The target is an Asp/Glu/hydantoin racemase from Prevotella.

Target sequence: MKHVICVHTAMALVEPLTKLFAELMPEVNVNHIADSSLIKEVIANNEVTPAVRRRLQAYYNAAADAGADVVFNTCSSVGDVADYGNQYARIPVFRIDQPMAAEAVAKYDRIGVISTLPTTLDPTCRLLQNEARKAGRAVTLVEGLADGAFAAGQSGDGETHDRLIAEAAGRIASQVDAFVLAQGSMARMEQRLSELTGKPVLSSPVLGVKGLRKFLGL

Starting nanobody, numbered sequentially along the chain: QVQLQESGGGLVQPGGSLRLSCAASGDLSKANYVGWYRQAPGHQRELVAVKFSKSDGLYTESVKGRFTISRDNARKMVYLQMNSLKPEDTAVYYCNAIKVTPGGYFFEDYDYWGQGTQVTVSS

All structures here are computer models, and the effects on binding are predicted from them rather than measured.

## Position 107

Q: What does F107Y, which adds a hydroxyl to a ring in the binder's CDR3, do?

A: It is expected to reduce affinity. The original phenylalanine lies against target G153, G158 and R188. A hydroxyl may be hard to accommodate there, but the variant cannot be placed reliably, so the cause is uncertain.

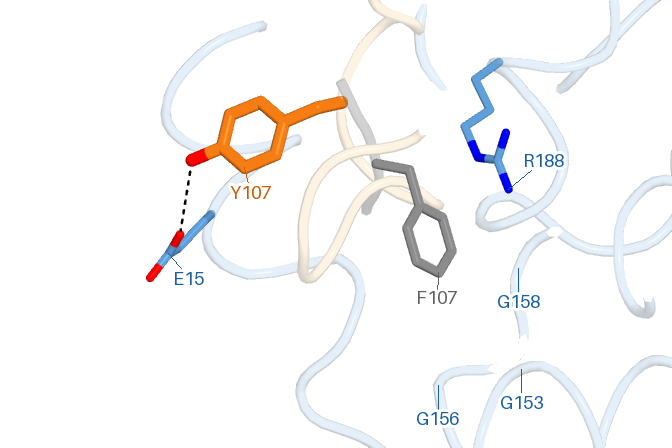
F107Y near target G153, G158 and R188, with the old side chain gray, the new one orange and target residues blue. The close-ups each come from a single predicted structure, whose polar contacts are dashed; some don't hold up in repeat predictions, and the text doesn't count them.

## Position 52

Q: How does the binder respond to F52S in CDR2?

A: Affinity is expected to fall sharply. F52 rests on target E159, D162 and R163, a stretch of helix that serine is probably too small to cover. The model offers no dependable placement for this variant.

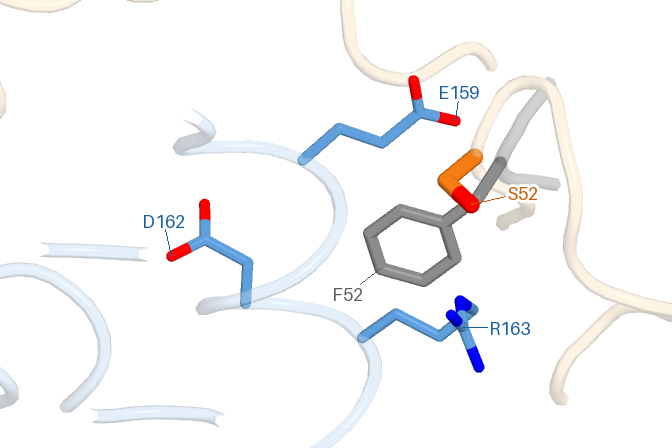
F52S laid onto the earlier pose, beside target E159, D162 and R163.

## Position 106

Q: What happens when F106G removes a CDR3 side chain?

A: Predicted affinity is essentially unchanged, and the starting design remains the baseline. The ring's contacts with target A12, L13 and S185 disappear, and glycine finds no lasting partner. Binder Y37 gains a hydrogen bond to target R192, which may compensate.

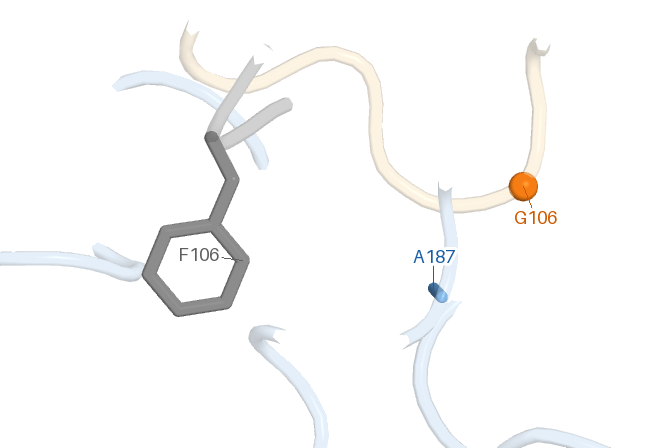
F106G near target A187, with the old binder laid onto the new pose.

## Position 98

Q: I98V trims one carbon from a CDR3 side chain. What follows?

A: This mutation is expected to enhance affinity and joins the baseline. Isoleucine presses against target R192, whereas valine only grazes it. Binder V100 also loses contact with target R188, and binder D109 approaches the like-charged target D162. These changes do not readily explain the gain, though valine may leave R192 more room.

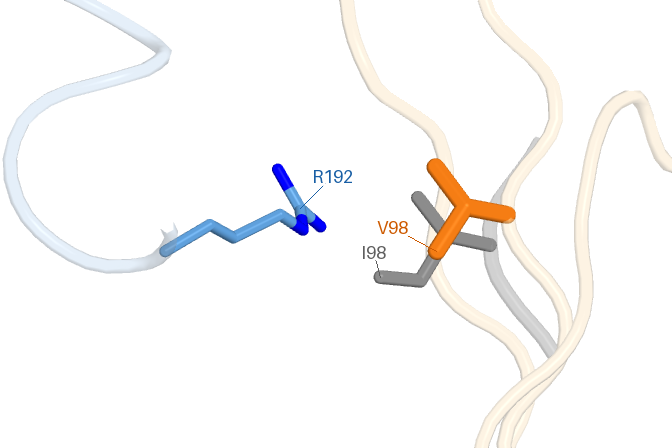
I98V beside target R192.

## Position 105

Q: With V98 in place, what comes of Y105N in CDR3?

A: Reduced affinity is expected. In this baseline, Y105 is the residue covering target A12, L13 and S185. Asparagine merely brushes target P16 and K19, and binder D109 loses its salt bridge to target R192. A short amide seems a poor substitute on this partly hydrophobic patch.

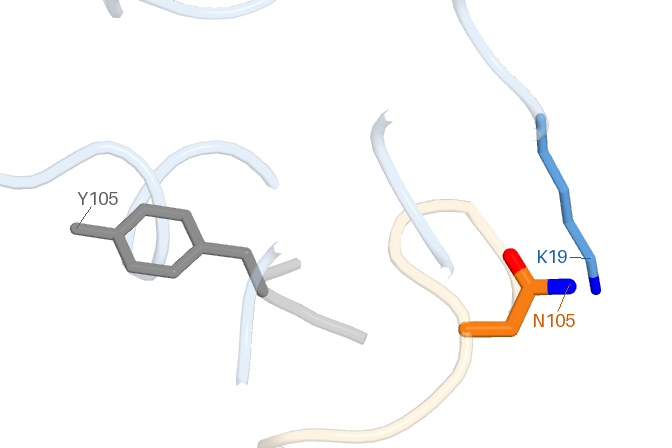
Y105N near target K19, with the old binder laid onto the new pose.

## Positions 52 and 100

Q: How do F52Y in CDR2 and V100L in CDR3 fare together?

A: The pair is expected to enhance affinity, and both are carried forward. Y52 keeps the contacts with target E159, D162 and R163, while L100, like valine, meets target G158. Binder F106 gains packing against target F150 and Q154, although binder N32, Y37 and D109 each lose some. The CDR3 loop may sit better, but neither mutation can be credited alone.

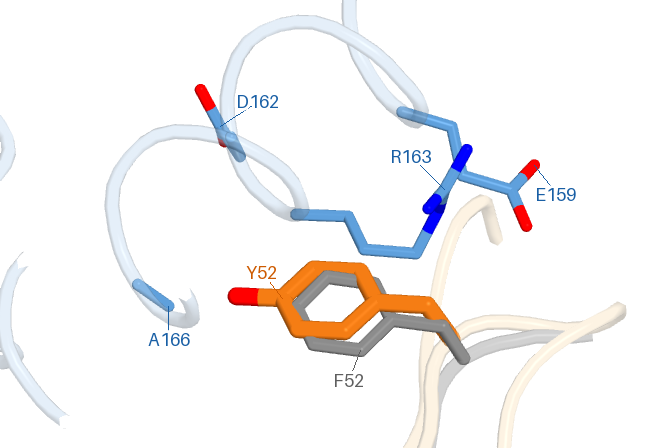
F52Y beside target E159, D162, R163 and A166.

## Position 107 again

Q: What if F107Q puts an amide in place of this CDR3 ring?

A: The swap is expected to reduce affinity. Phenylalanine spans target G153, G156, D157 and G158, while glutamine makes only a glancing contact with target K19. Binder Y33 also loses its hydrogen bond and packing with target D162. Glycines leave the backbone exposed, which plausibly suits a flat, nonpolar ring.

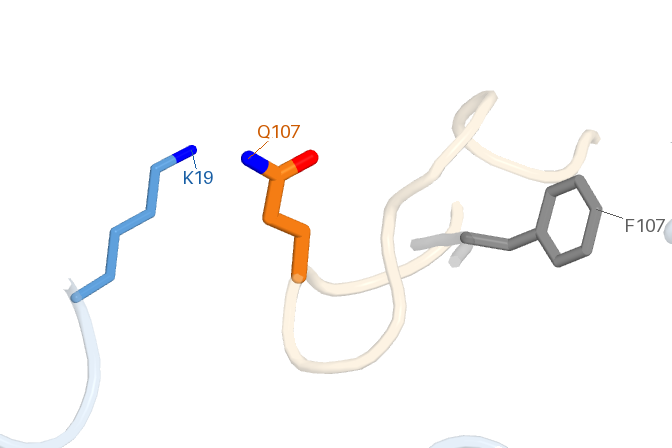
F107Q near target K19, with the old binder laid onto the new pose.

## Position 55

Q: What is the effect of adding a positive charge to CDR2 with S55R?

A: Affinity is expected to drop. Serine scarcely reaches target R163 and E167. Arginine does pack against R163, but this brings two positive charges together, and repulsion may outweigh the added contact.

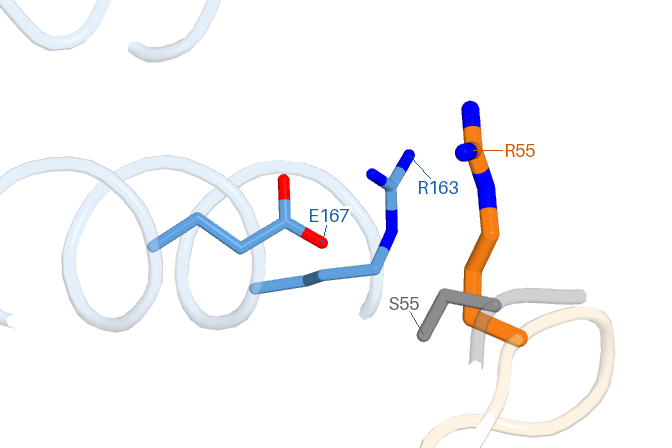
S55R beside target R163 and E167.

## Positions 52 and 59

Q: Where do Y52V and Y59G, both in CDR2, take the design?

A: Together they are expected to reduce affinity greatly. In the baseline, Y52 covers target E159, D162 and R163, and Y59 just skims target L196. The variant has no trustworthy pose. Losing the ring at 52 would echo F52S, but glycine at 59 could also loosen the binder's fold.

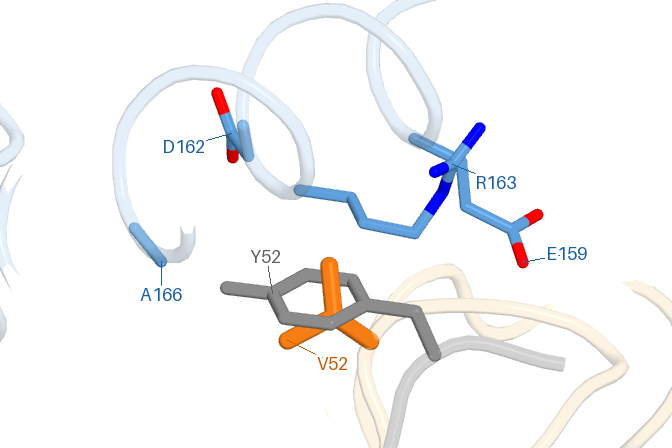
Y52V laid onto the earlier pose, beside target E159, D162, R163 and A166.

## Position 32

Q: N32Y brings an aromatic ring into CDR1. How does the variant compare?

A: A large reduction in affinity is expected. Tyrosine, like asparagine, hardly meets target E159. Despite new packing by binder Y37 and S55, binder F106 loses target F150 and Q154, and binder F107 loses target G153. The added bulk may therefore act indirectly, by shifting CDR3.

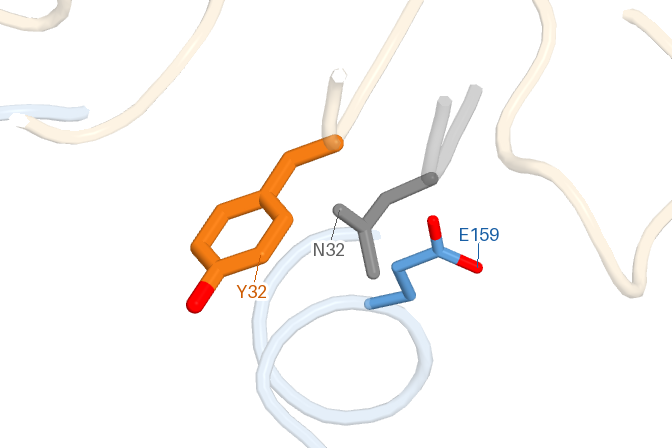
N32Y near target E159.

## Position 105 again

Q: What about Y105Q, which gives this CDR3 position a longer amide than asparagine?

A: It is expected to reduce affinity. Tyrosine now contacts target L13, P16 and S185, of which glutamine retains only P16. Binder F106 also parts from target F150. The two amide variants suggest that this patch prefers a broad aromatic surface.

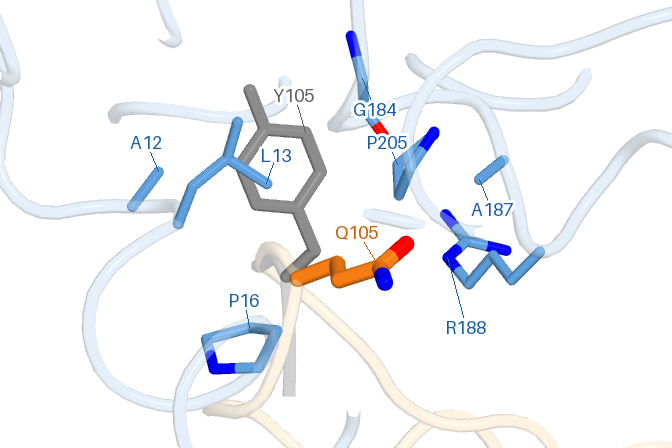
Y105Q with target residues including A12, L13 and P16.

## Positions 55 and 105

Q: What results from combining S55N in CDR2 with Y105K in CDR3?

A: Predicted affinity falls steeply. The baseline's S55 lies at the fringe of target R163 and E167, while Y105 sits on target L13, P16 and S185. Losing that ring is a plausible cause, but the variant's placement is uncertain and the two effects cannot be separated.

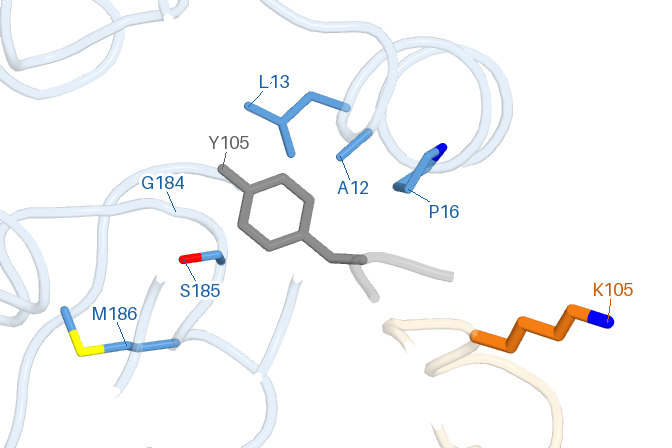
Y105K laid onto the earlier pose, near target A12, L13, P16 and S185.

## Positions 33 and 98

Q: Y33F removes a CDR1 hydroxyl, and V98I restores isoleucine in CDR3. What is their joint effect?

A: They are expected to reduce affinity. Y33 packs against and hydrogen-bonds to target D162 and R192, whereas phenylalanine keeps only the packing with D162. I98 again presses on R192. Either the lost hydrogen bonds or the reversal of I98V could be responsible, or both.

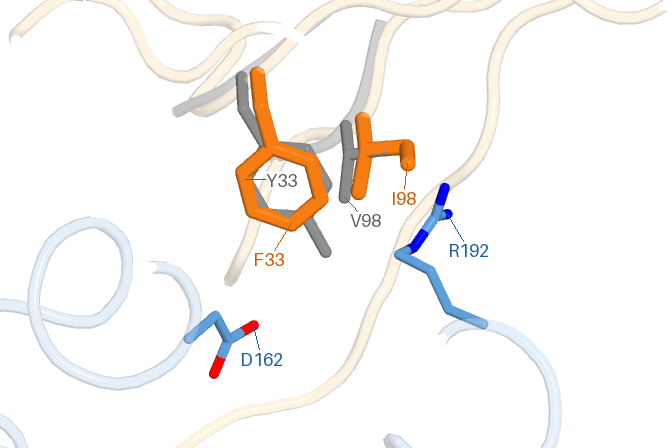
Y33F and V98I beside target D162 and R192.

## Position 54

Q: What does reversing a CDR2 charge with K54E do?

A: Enhanced affinity is expected, and E54 enters the baseline. Both side chains make only faint contact with target E159, hardly a natural partner for glutamate. Elsewhere, binder V98 gains packing against target R192 as binder Y33 loses it, and binder F106 leaves target S185. The contacts do not explain this gain.

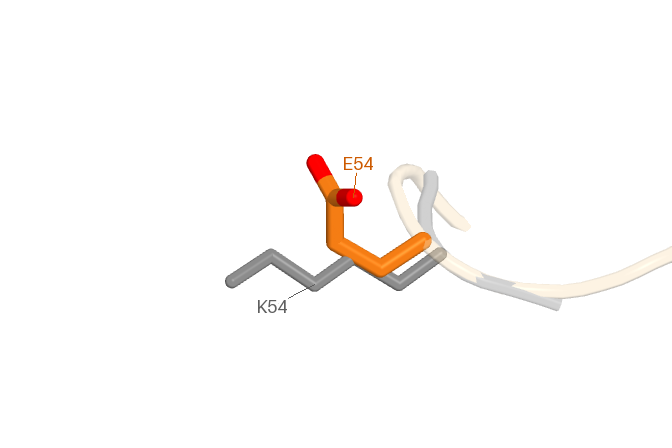
K54E, with no target residue close enough to be drawn.

## Position 58

Q: How does L58H in CDR2 play out?

A: It is expected to reduce affinity substantially. Leucine bridges target A166, E167 and L196, but histidine keeps only L196. Although some contacts form elsewhere, target E159 loses its packing with binder Y52 and its backbone hydrogen bond with binder S53. The more polar ring may fit poorly and unsettle CDR2.

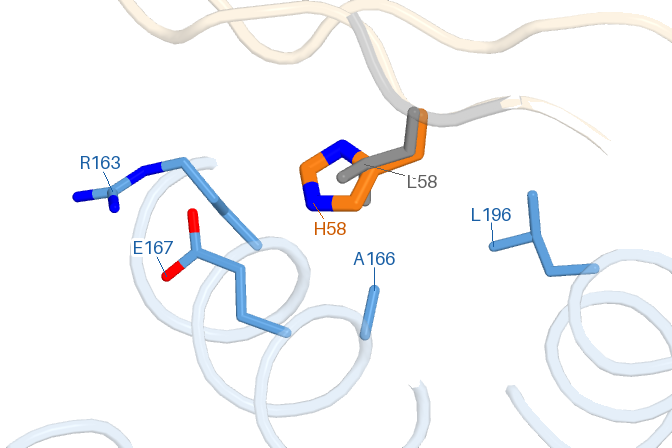
L58H beside target R163, A166, E167 and L196.

## What this target wants

The best design carries F52Y, K54E, I98V and V100L. Its predicted affinity is far higher than that of the starting nanobody, and its interface is modelled with moderate confidence.

Final sequence: QVQLQESGGGLVQPGGSLRLSCAASGDLSKANYVGWYRQAPGHQRELVAVKYSESDGLYTESVKGRFTISRDNARKMVYLQMNSLKPEDTAVYYCNAVKLTPGGYFFEDYDYWGQGTQVTVSS

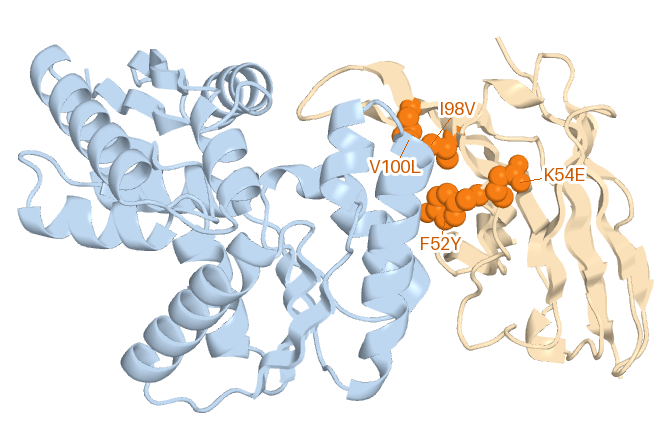
The final complex, with the target pale blue, the binder pale orange and the side chains of F52Y, K54E, I98V and V100L as orange spheres.

The predictions favor aromatic rings at three binder positions: 52 against target E159, D162 and R163, 105 on the patch around target L13, and 107 on the glycine-rich stretch from target G153 to G158. At 107, phenylalanine is preferred even to tyrosine. Binder F106 adds packing, though it appears dispensable in the starting design. Leucine is favored at binder position 58, beside target A166 and L196, and valine at 98, beside target R192.

Polar contacts complete the modelled interface. Binder Y33, Y37 and S53 hydrogen-bond to target D162, E195 and E159, respectively. Binder D109 forms salt bridges with target R188 and R192, and binder D111 with R192. Glutamate is favored at binder position 54 for unclear reasons, and L100 is supported only together with Y52.

The predictions argue against replacing the binder's rings at 52, 105 or 107 with small or polar side chains, and against tyrosine at 32, histidine at 58, or an arginine at 55 facing target R163.